# Mutations in a minibinder against an Oxalobacteraceae lysozyme

Target, lysozyme from Oxalobacteraceae: MAIDNVKQRLAAAGLAAALPLIVAFEGTFYAAYLDPVRIPTICRGHTGGVQLGQVATPEQCDDYTLQDLVKAKETIDSCMHTPLNDNQRAAFASFVFNVGHGKAGVKDGFCVLKSGRPSTMVTMLNASNIAGACNQLPLWNTAEGKVYPGLTKRRAAERELCLKAPT

Starting binder: MSREEEMEELKREFEEAVRSGDKERFIYVLARVINFVKKALLDDDHELALQMLEAILEIAPDNETMGRLAEAAYESFEEQIRAQ

The predicted pose of the binder on its target:
């Protein structure tokens, strides 16, 4: 994949505003580490093909972030059909970058909950209730059953972007 | 074990990895330091996160690839705190 192609698609999709959120709330770690469920992770939360002992350059980290944001947009498009402005798209892409699609029986996510039902957020989006969906973001502030202040801050920043008037 | 006790253990392991010159051990311990820092940020404990990062910068070897990795992680993490 050429970096220019990913950048072109991000620009065309209006995802530029997601980058500051990713940098602010993921950080950047140039050496691979294990996340809490022991998945090898690098850079800004990138997984897949990562091995302990791997190191990355800043350019490689930017490439991973661009790939993962494109994947986040593809996830959104797979389960939600309502047109979004750039701020709304970037906010939900930042959320999906962090939380993912979801998987029935396994974990809650943007498209599907552990229960197998759609998330309330995506249900509201598909009913064209975009402001209601933005207001669902603060509810996603737990990991492993515990509320985390860092997630609360992150979701508040995503909600702020989601509700921000288009420029 | 308290987060402070965990930090002191990680500092000792990082010192040992640097002293040994073992690159694989250094990278593995640095990965564990990153996990500690991310957990501290998740708890909004910026002071603990910065203490851990400052400690590894003081220990990390100068003018080597491993020292540059520690510096880059610190800079990116410091930027993360400022952006919040």
């Amino acid at each position: 994949m050429a970096i220019d192609n990913v950048k072109q698609r991000l620009a065309a999709a209006g995802l530029a505003a997601a980058l500051p959120l990713i940098v602010a709330f993921e950080g950047t770690f140039y050496a691979a580490y294990l996340d809490p469920v022991r998945i090898p992770t690098i850079c800004r939360g990138h997984t897949g093909g990562v091995q302990l002992g791997q190191v990355a350059t800043p350019e490689q980290c930017d490439d991973y972030t661009l790939q993962d944001l494109v994947k986040a947009k593809e996830t959104i498009d797979s389960c939600m059909h309502t047109p979004l402005n750039d701020n709304q798209r970037a906010a939900f892409a930042s959320f999906v970058f962090n939380v993912g699609h979801g998987k029935a029986g396994v974990k809650d996510g943007f498209c599907v909950l552990k229960s197998g039902r759609p998330s309330t957020m995506v249900t509201m989006l598909n009913a064209s209730n975009i402001a209601g969906a933005c207001n669902q973001l603060p509810l996603w502030n737990t990991a492993e059953g515990k509320v985390y202040p860092g997630l609360t801050k992150r979701r508040a920043a995503e909600r702020e972007l989601c509700l921000k008037a288009p420029t | 074990m308290s987060r402070e006790e965990e930090m002191e253990e990680l500092k000792r392991e990082f010192e040992e990895a640097v002293r040994s010159g073992d690159k694989e051990r250094f990278i593995y311990v640095l990965a564990r330091v990153i996990n500690f820092v991310k957990k501290a940020l998740l708890d909004d404990d910026h002071e603990l996160a910065l203490q851990m990062l400052e400690a590894i910068l003081e220990i990390a070897p100068d003018n080597e690839t491993m020292g540059r990795l520690a510096e880059a992680a610190y800079e990116s993490f410091e930027e993360q705190i400022r952006a919040q």

All structures and binding effects here were computed rather than measured, so they may be mistaken.

## Design 1: A31→F

A31→F, in binder helix 2, was expected to hurt. Neither version had a reliable placement on the target, so no contact could explain the result. The starting sequence remained the baseline.

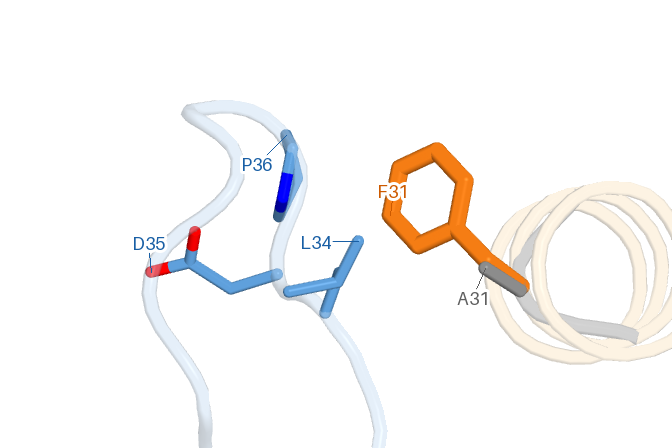
A31→F near target L34, D35 and P36, with the old binder overlaid on the new pose (old side chain gray, new orange, target blue). These views use one predicted model apiece and draw its polar contacts as dashes; only those that persist from model to model count as bonds in the text.

## Design 2: S76→Y and A83→V

Together, S76→Y and A83→V in helix 4 were predicted to hurt, and both were dropped. The binder still lacked a convincing pose, leaving the cause unclear.

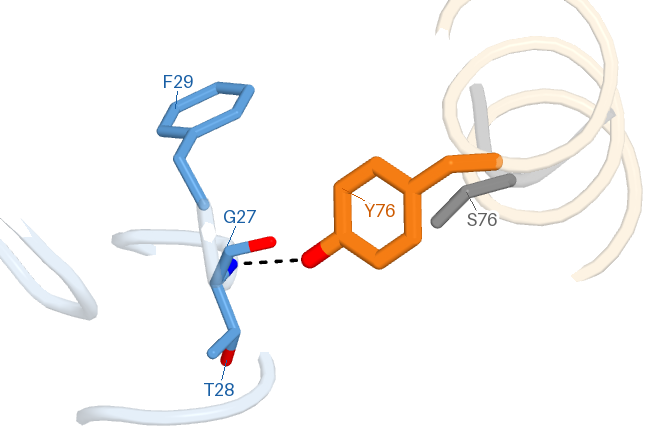
S76→Y near target G27, T28 and F29, with the old binder overlaid on the new pose.

## Design 3: A73→Q

A73→Q, in helix 4, was expected to help greatly and became the baseline. A defined pose emerged, in which Q73 hydrogen-bonded to the backbone of target T28 and Y30 and lay against F29. Unlike alanine, glutamine has a long reach and an amide that can donate and accept hydrogen bonds, which probably let it anchor the helix to this target loop.

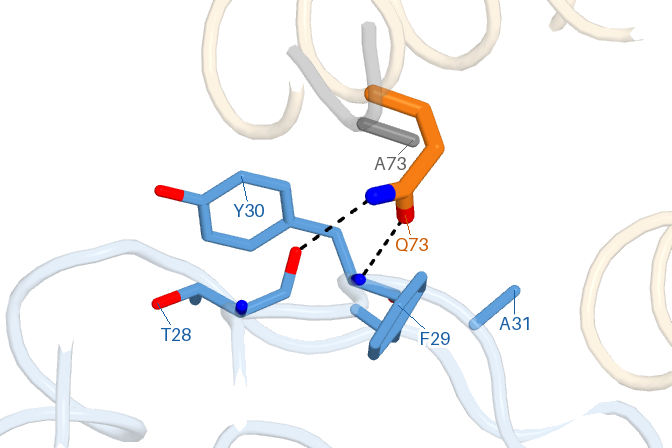
A73→Q with target T28, F29, Y30 and A31.

## Design 4: I34→V

Shortening a helix 2 side chain with I34→V was expected to hurt, so isoleucine stayed. I34 had touched target F29, A31 and Y33, whereas valine reached only F29. Binder L30 and V37 also lost their packing, and binder N35 its hydrogen bond. One methyl group less apparently left this hydrophobic patch underfilled.

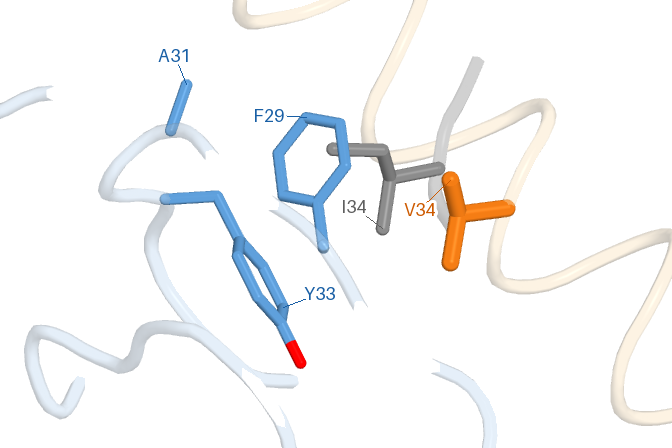
I34→V beside target F29, A31 and Y33.

## Design 5: Y28→P and N35→D

The helix 2 pair Y28→P and N35→D was predicted to hurt badly and was discarded. Y28 had rested on target L52, while N35 had touched target Y33 and hydrogen-bonded to the L34 backbone. Neither replacement kept a steady contact. Proline can distort a helix, and aspartate lacks asparagine's hydrogen-bond donor, so either could have been responsible.

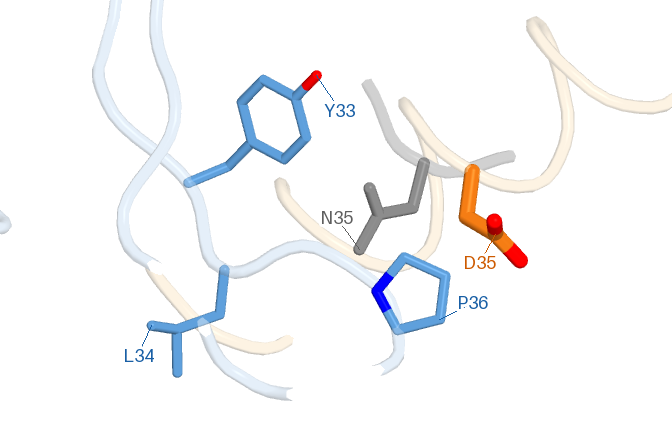
N35→D near target Y33, L34 and P36.

## Design 6: A31→Y and Q80→K

With A31→Y in helix 2 and Q80→K in helix 4, the expected harm was large, and the baseline stood. Tyrosine extended alanine's contact with target Y33 to L34 and L52, but binder I27, L30 and I34 each lost packing. Lysine kept glutamine's contacts with target A24, including the hydrogen bond to its backbone, and traded G27 for F25. The bulky ring may have pushed helix 2 outward, though the mutations were not tested separately.

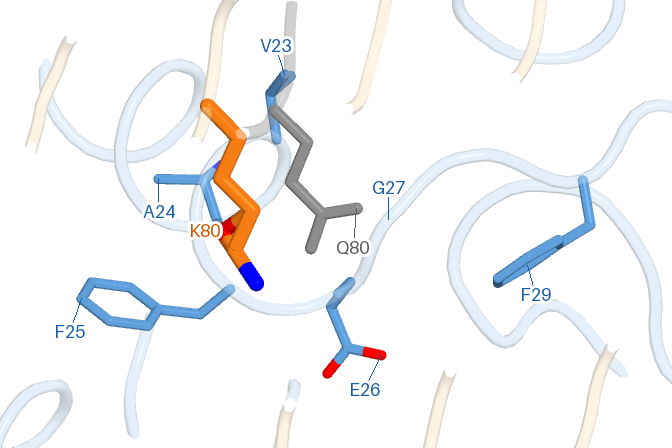
Q80→K with target V23 through G27 and F29.

## Design 7: D44→E

D44→E, in the loop after helix 2, was expected to hurt and was not kept. Glutamate preserved the packing on target P149 and the salt bridge to K153, and added G150. Binder D43 even gained a salt bridge to target K146. However, binder L30 and Q80 lost packing and S76 lost its hydrogen bond, suggesting that the longer acid was accommodated at a cost elsewhere.

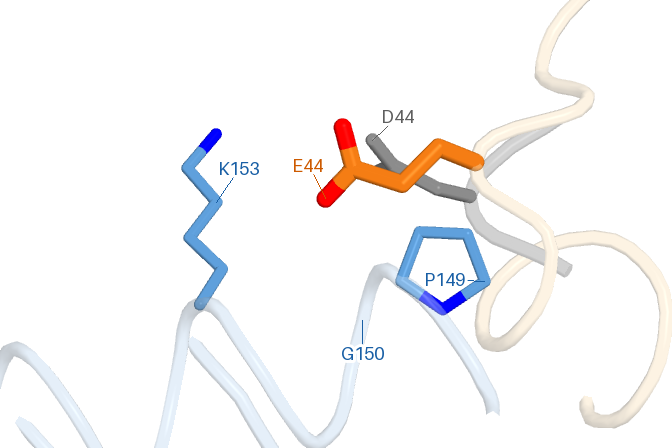
D44→E with target P149, G150 and K153.

## Design 8: L42→F and S76→D

Combining L42→F in helix 2 with S76→D in helix 4 was predicted to hurt severely. The pose became unreliable, and both mutations were abandoned. L42 had packed against target Y148 and L151, with a main-chain hydrogen bond to G150, and S76 had hydrogen-bonded to the target's T28 backbone. Crowding by the ring or a charge beside that backbone could each have contributed.

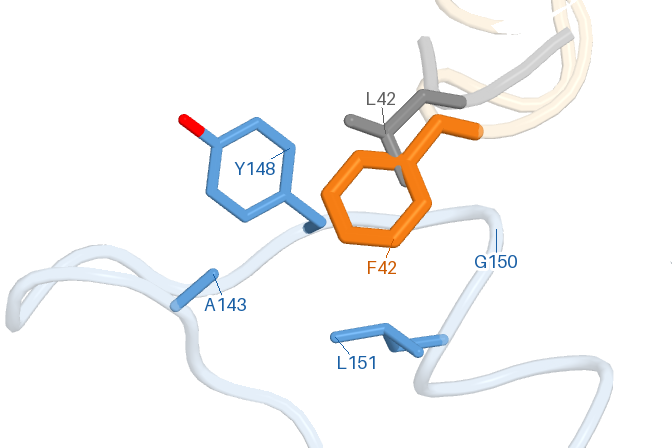
L42→F near target A143, Y148, G150 and L151.

## Design 9: Q80→E

Q80→E, in helix 4, was expected to make little difference, and glutamine was retained. Glutamate touched target V23 in place of A24 and G27, giving up the hydrogen bond to the A24 backbone. That bond therefore seemed dispensable.

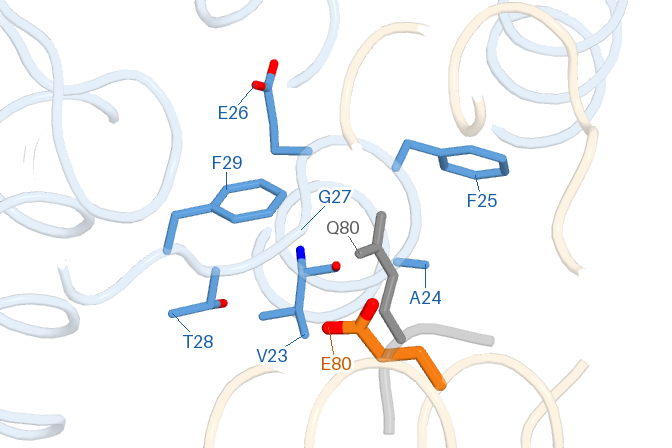
Q80→E alongside target V23 through F29.

## Design 10: D43→N

At the end of helix 2, D43→N left predicted binding about the same and was not adopted. Aspartate had only grazed target Y148 and P149, while asparagine settled against Y148. The negative charge appeared unnecessary here.

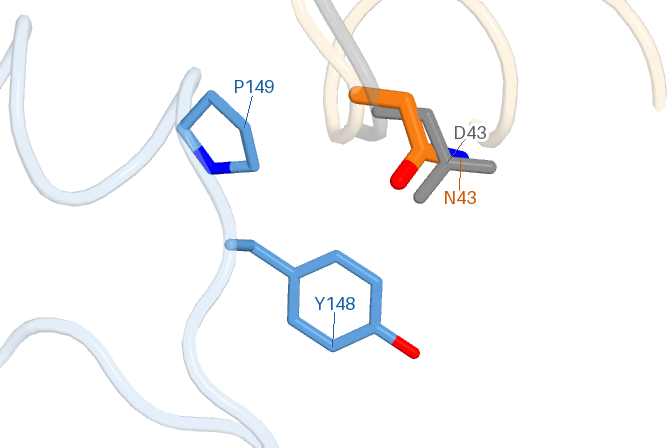
D43→N beside target Y148 and P149.

## Design 11: I27→Y and D43→E

I27→Y and D43→E, both in helix 2, were expected to help and entered the baseline. Tyrosine kept isoleucine's contact with target G53 and also reached V55, while glutamate packed against target Y148. Binder L69 gained target V55, although S76 lost its hydrogen bond. The longer side chains plausibly covered more surface at both ends of the helix, but neither could be credited alone.

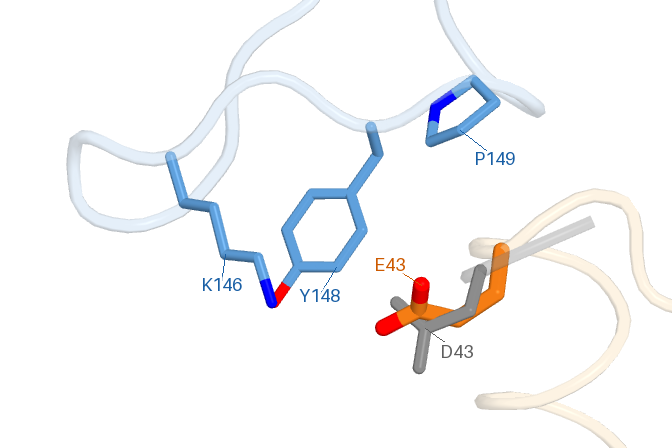
D43→E near target K146, Y148 and P149.

## Design 12: Y28→E and A83→L

Y28→E in helix 2 and A83→L in helix 4 were predicted to help, and both were carried forward. Position 28 made no steady contact in either the baseline or this design. Leucine reached target V23 and A24, where alanine had fallen short, and binder S76 regained its hydrogen bond to target T28. The added hydrophobic packing offered a likely explanation, though E28 could have acted indirectly.

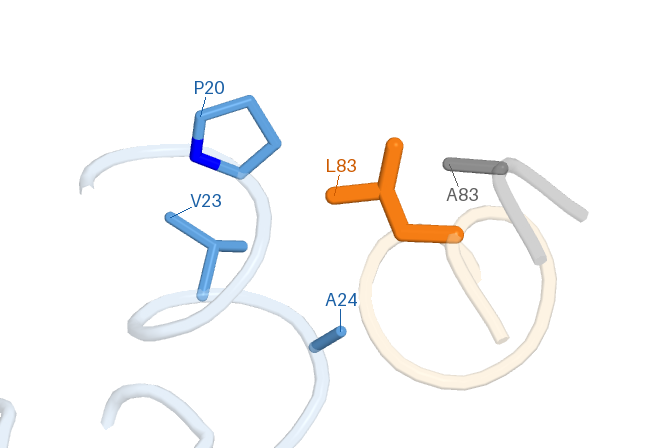
A83→L with target P20, V23 and A24.

## Design 13: L42→I

L42→I, in helix 2, was expected to hurt considerably, so leucine stayed. Isoleucine kept target Y148 and the main-chain bond to G150 but lost L151. The pose shifted, pulling binder Y27 and L69 off target V55. Since these side chains are isomers, shape seemed decisive: branching next to the backbone probably suited this site poorly.

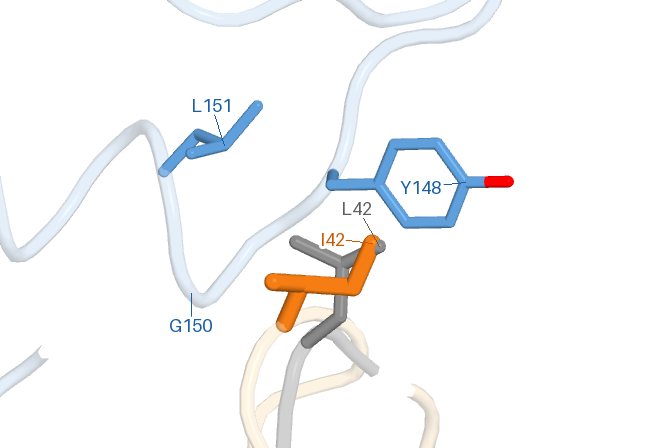
L42→I with target Y148, G150 and L151.

## Design 14: D44→E and Q80→F

Pairing D44→E in the loop with Q80→F in helix 4 was predicted to hurt a great deal, and neither was kept. E44 again retained target P149 and K153 and added G150. Phenylalanine packed on target A24, F25 and G27 without glutamine's hydrogen bond, and binder E79 lost target V23. Losing that bond had been tolerated with Q80→E, so ring bulk or E44 seemed likelier causes.

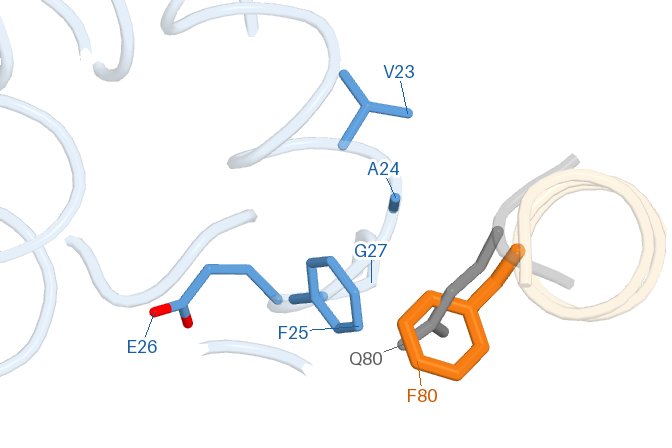
Q80→F against target V23 through G27.

## Design 15: D44→E and E75→K

D44→E in the loop, now with E75→K in helix 4, was expected to hurt, leaving the baseline unchanged. Position 75 had no lasting target contact with either charge, and E44 added target G150 while holding P149 and K153. These contacts did not explain the decline, but it matched the earlier result for D44→E alone.

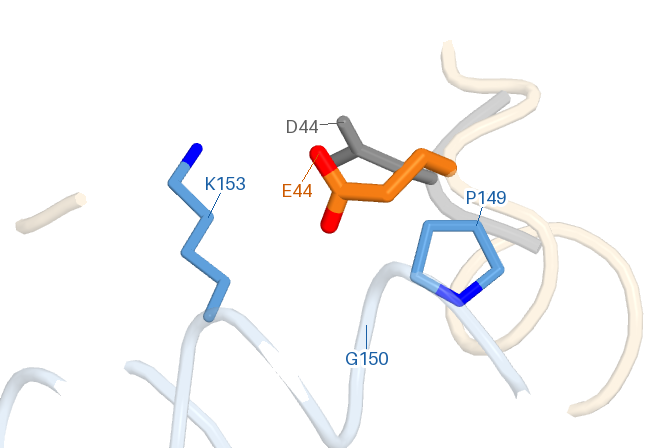
D44→E beside target P149, G150 and K153.

## Design 16: N35→L and K38→F

For N35→L and K38→F in helix 2, the prediction was that they would hurt sharply. No dependable pose remained, and both were set aside. N35 had hydrogen-bonded to the target's L34 backbone, while K38 had lain against target F29 and Y33 and hydrogen-bonded to Y33. Neither hydrophobic side chain could supply those bonds, a plausible cause that could not be assigned to one position.

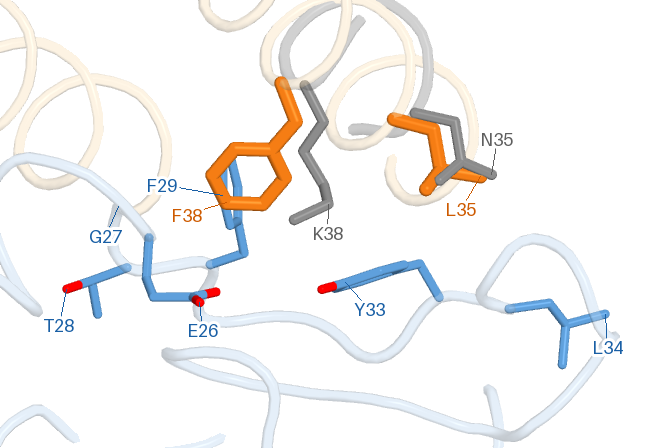
K38→F and N35→L near target E26 through F29, Y33 and L34, with the variant overlaid on the earlier pose.

## What the target wants from a binder

Design 12 was the best overall, carrying I27→Y, Y28→E, D43→E, A73→Q and A83→L. It had a confidently modelled interface and was predicted to bind far better than the start.

Final binder: MSREEEMEELKREFEEAVRSGDKERFYEVLARVINFVKKALLEDDHELALQMLEAILEIAPDNETMGRLAEAQYESFEEQIRLQ

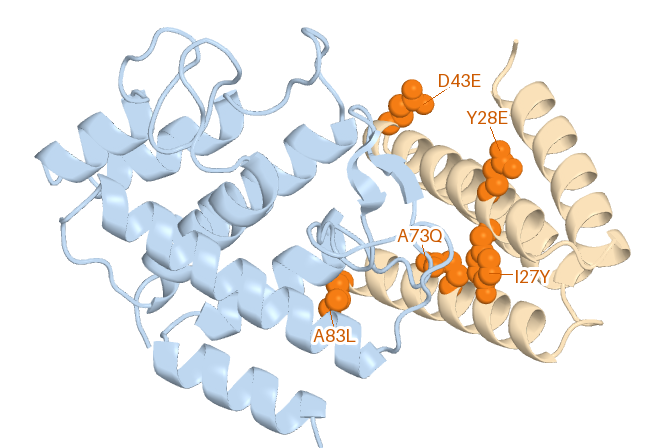
The final complex, with the target pale blue, the binder pale orange and the mutated side chains as orange spheres.

The predictions favored a binder that gripped the target's T28–L34 stretch with helices 2 and 4. Binder Q73 supplied an amide for the exposed backbone, and I34 supplied enough hydrophobic bulk to span target F29, A31 and Y33. The hydrogen-bonding side chains of binder N35, K38 and S76 also appeared worth keeping, though they were only changed in pairs of mutations.

At the target's Y148–K153 patch, the predictions preferred leucine at binder position 42 and the short acid D44, while position 43 tolerated a neutral amide. Binder Y27 on target G53 and V55, and binder L83 on target V23 and A24, extended the packing, each as part of a favorable pair.

The mutations to avoid were I34→V, L42→I and D44→E, even though each preserved the side chain's general chemistry. Designs with aromatic rings at binder positions 31, 38, 42, 76 or 80, or proline at 28, were also disfavored, although only A31→F was tested alone.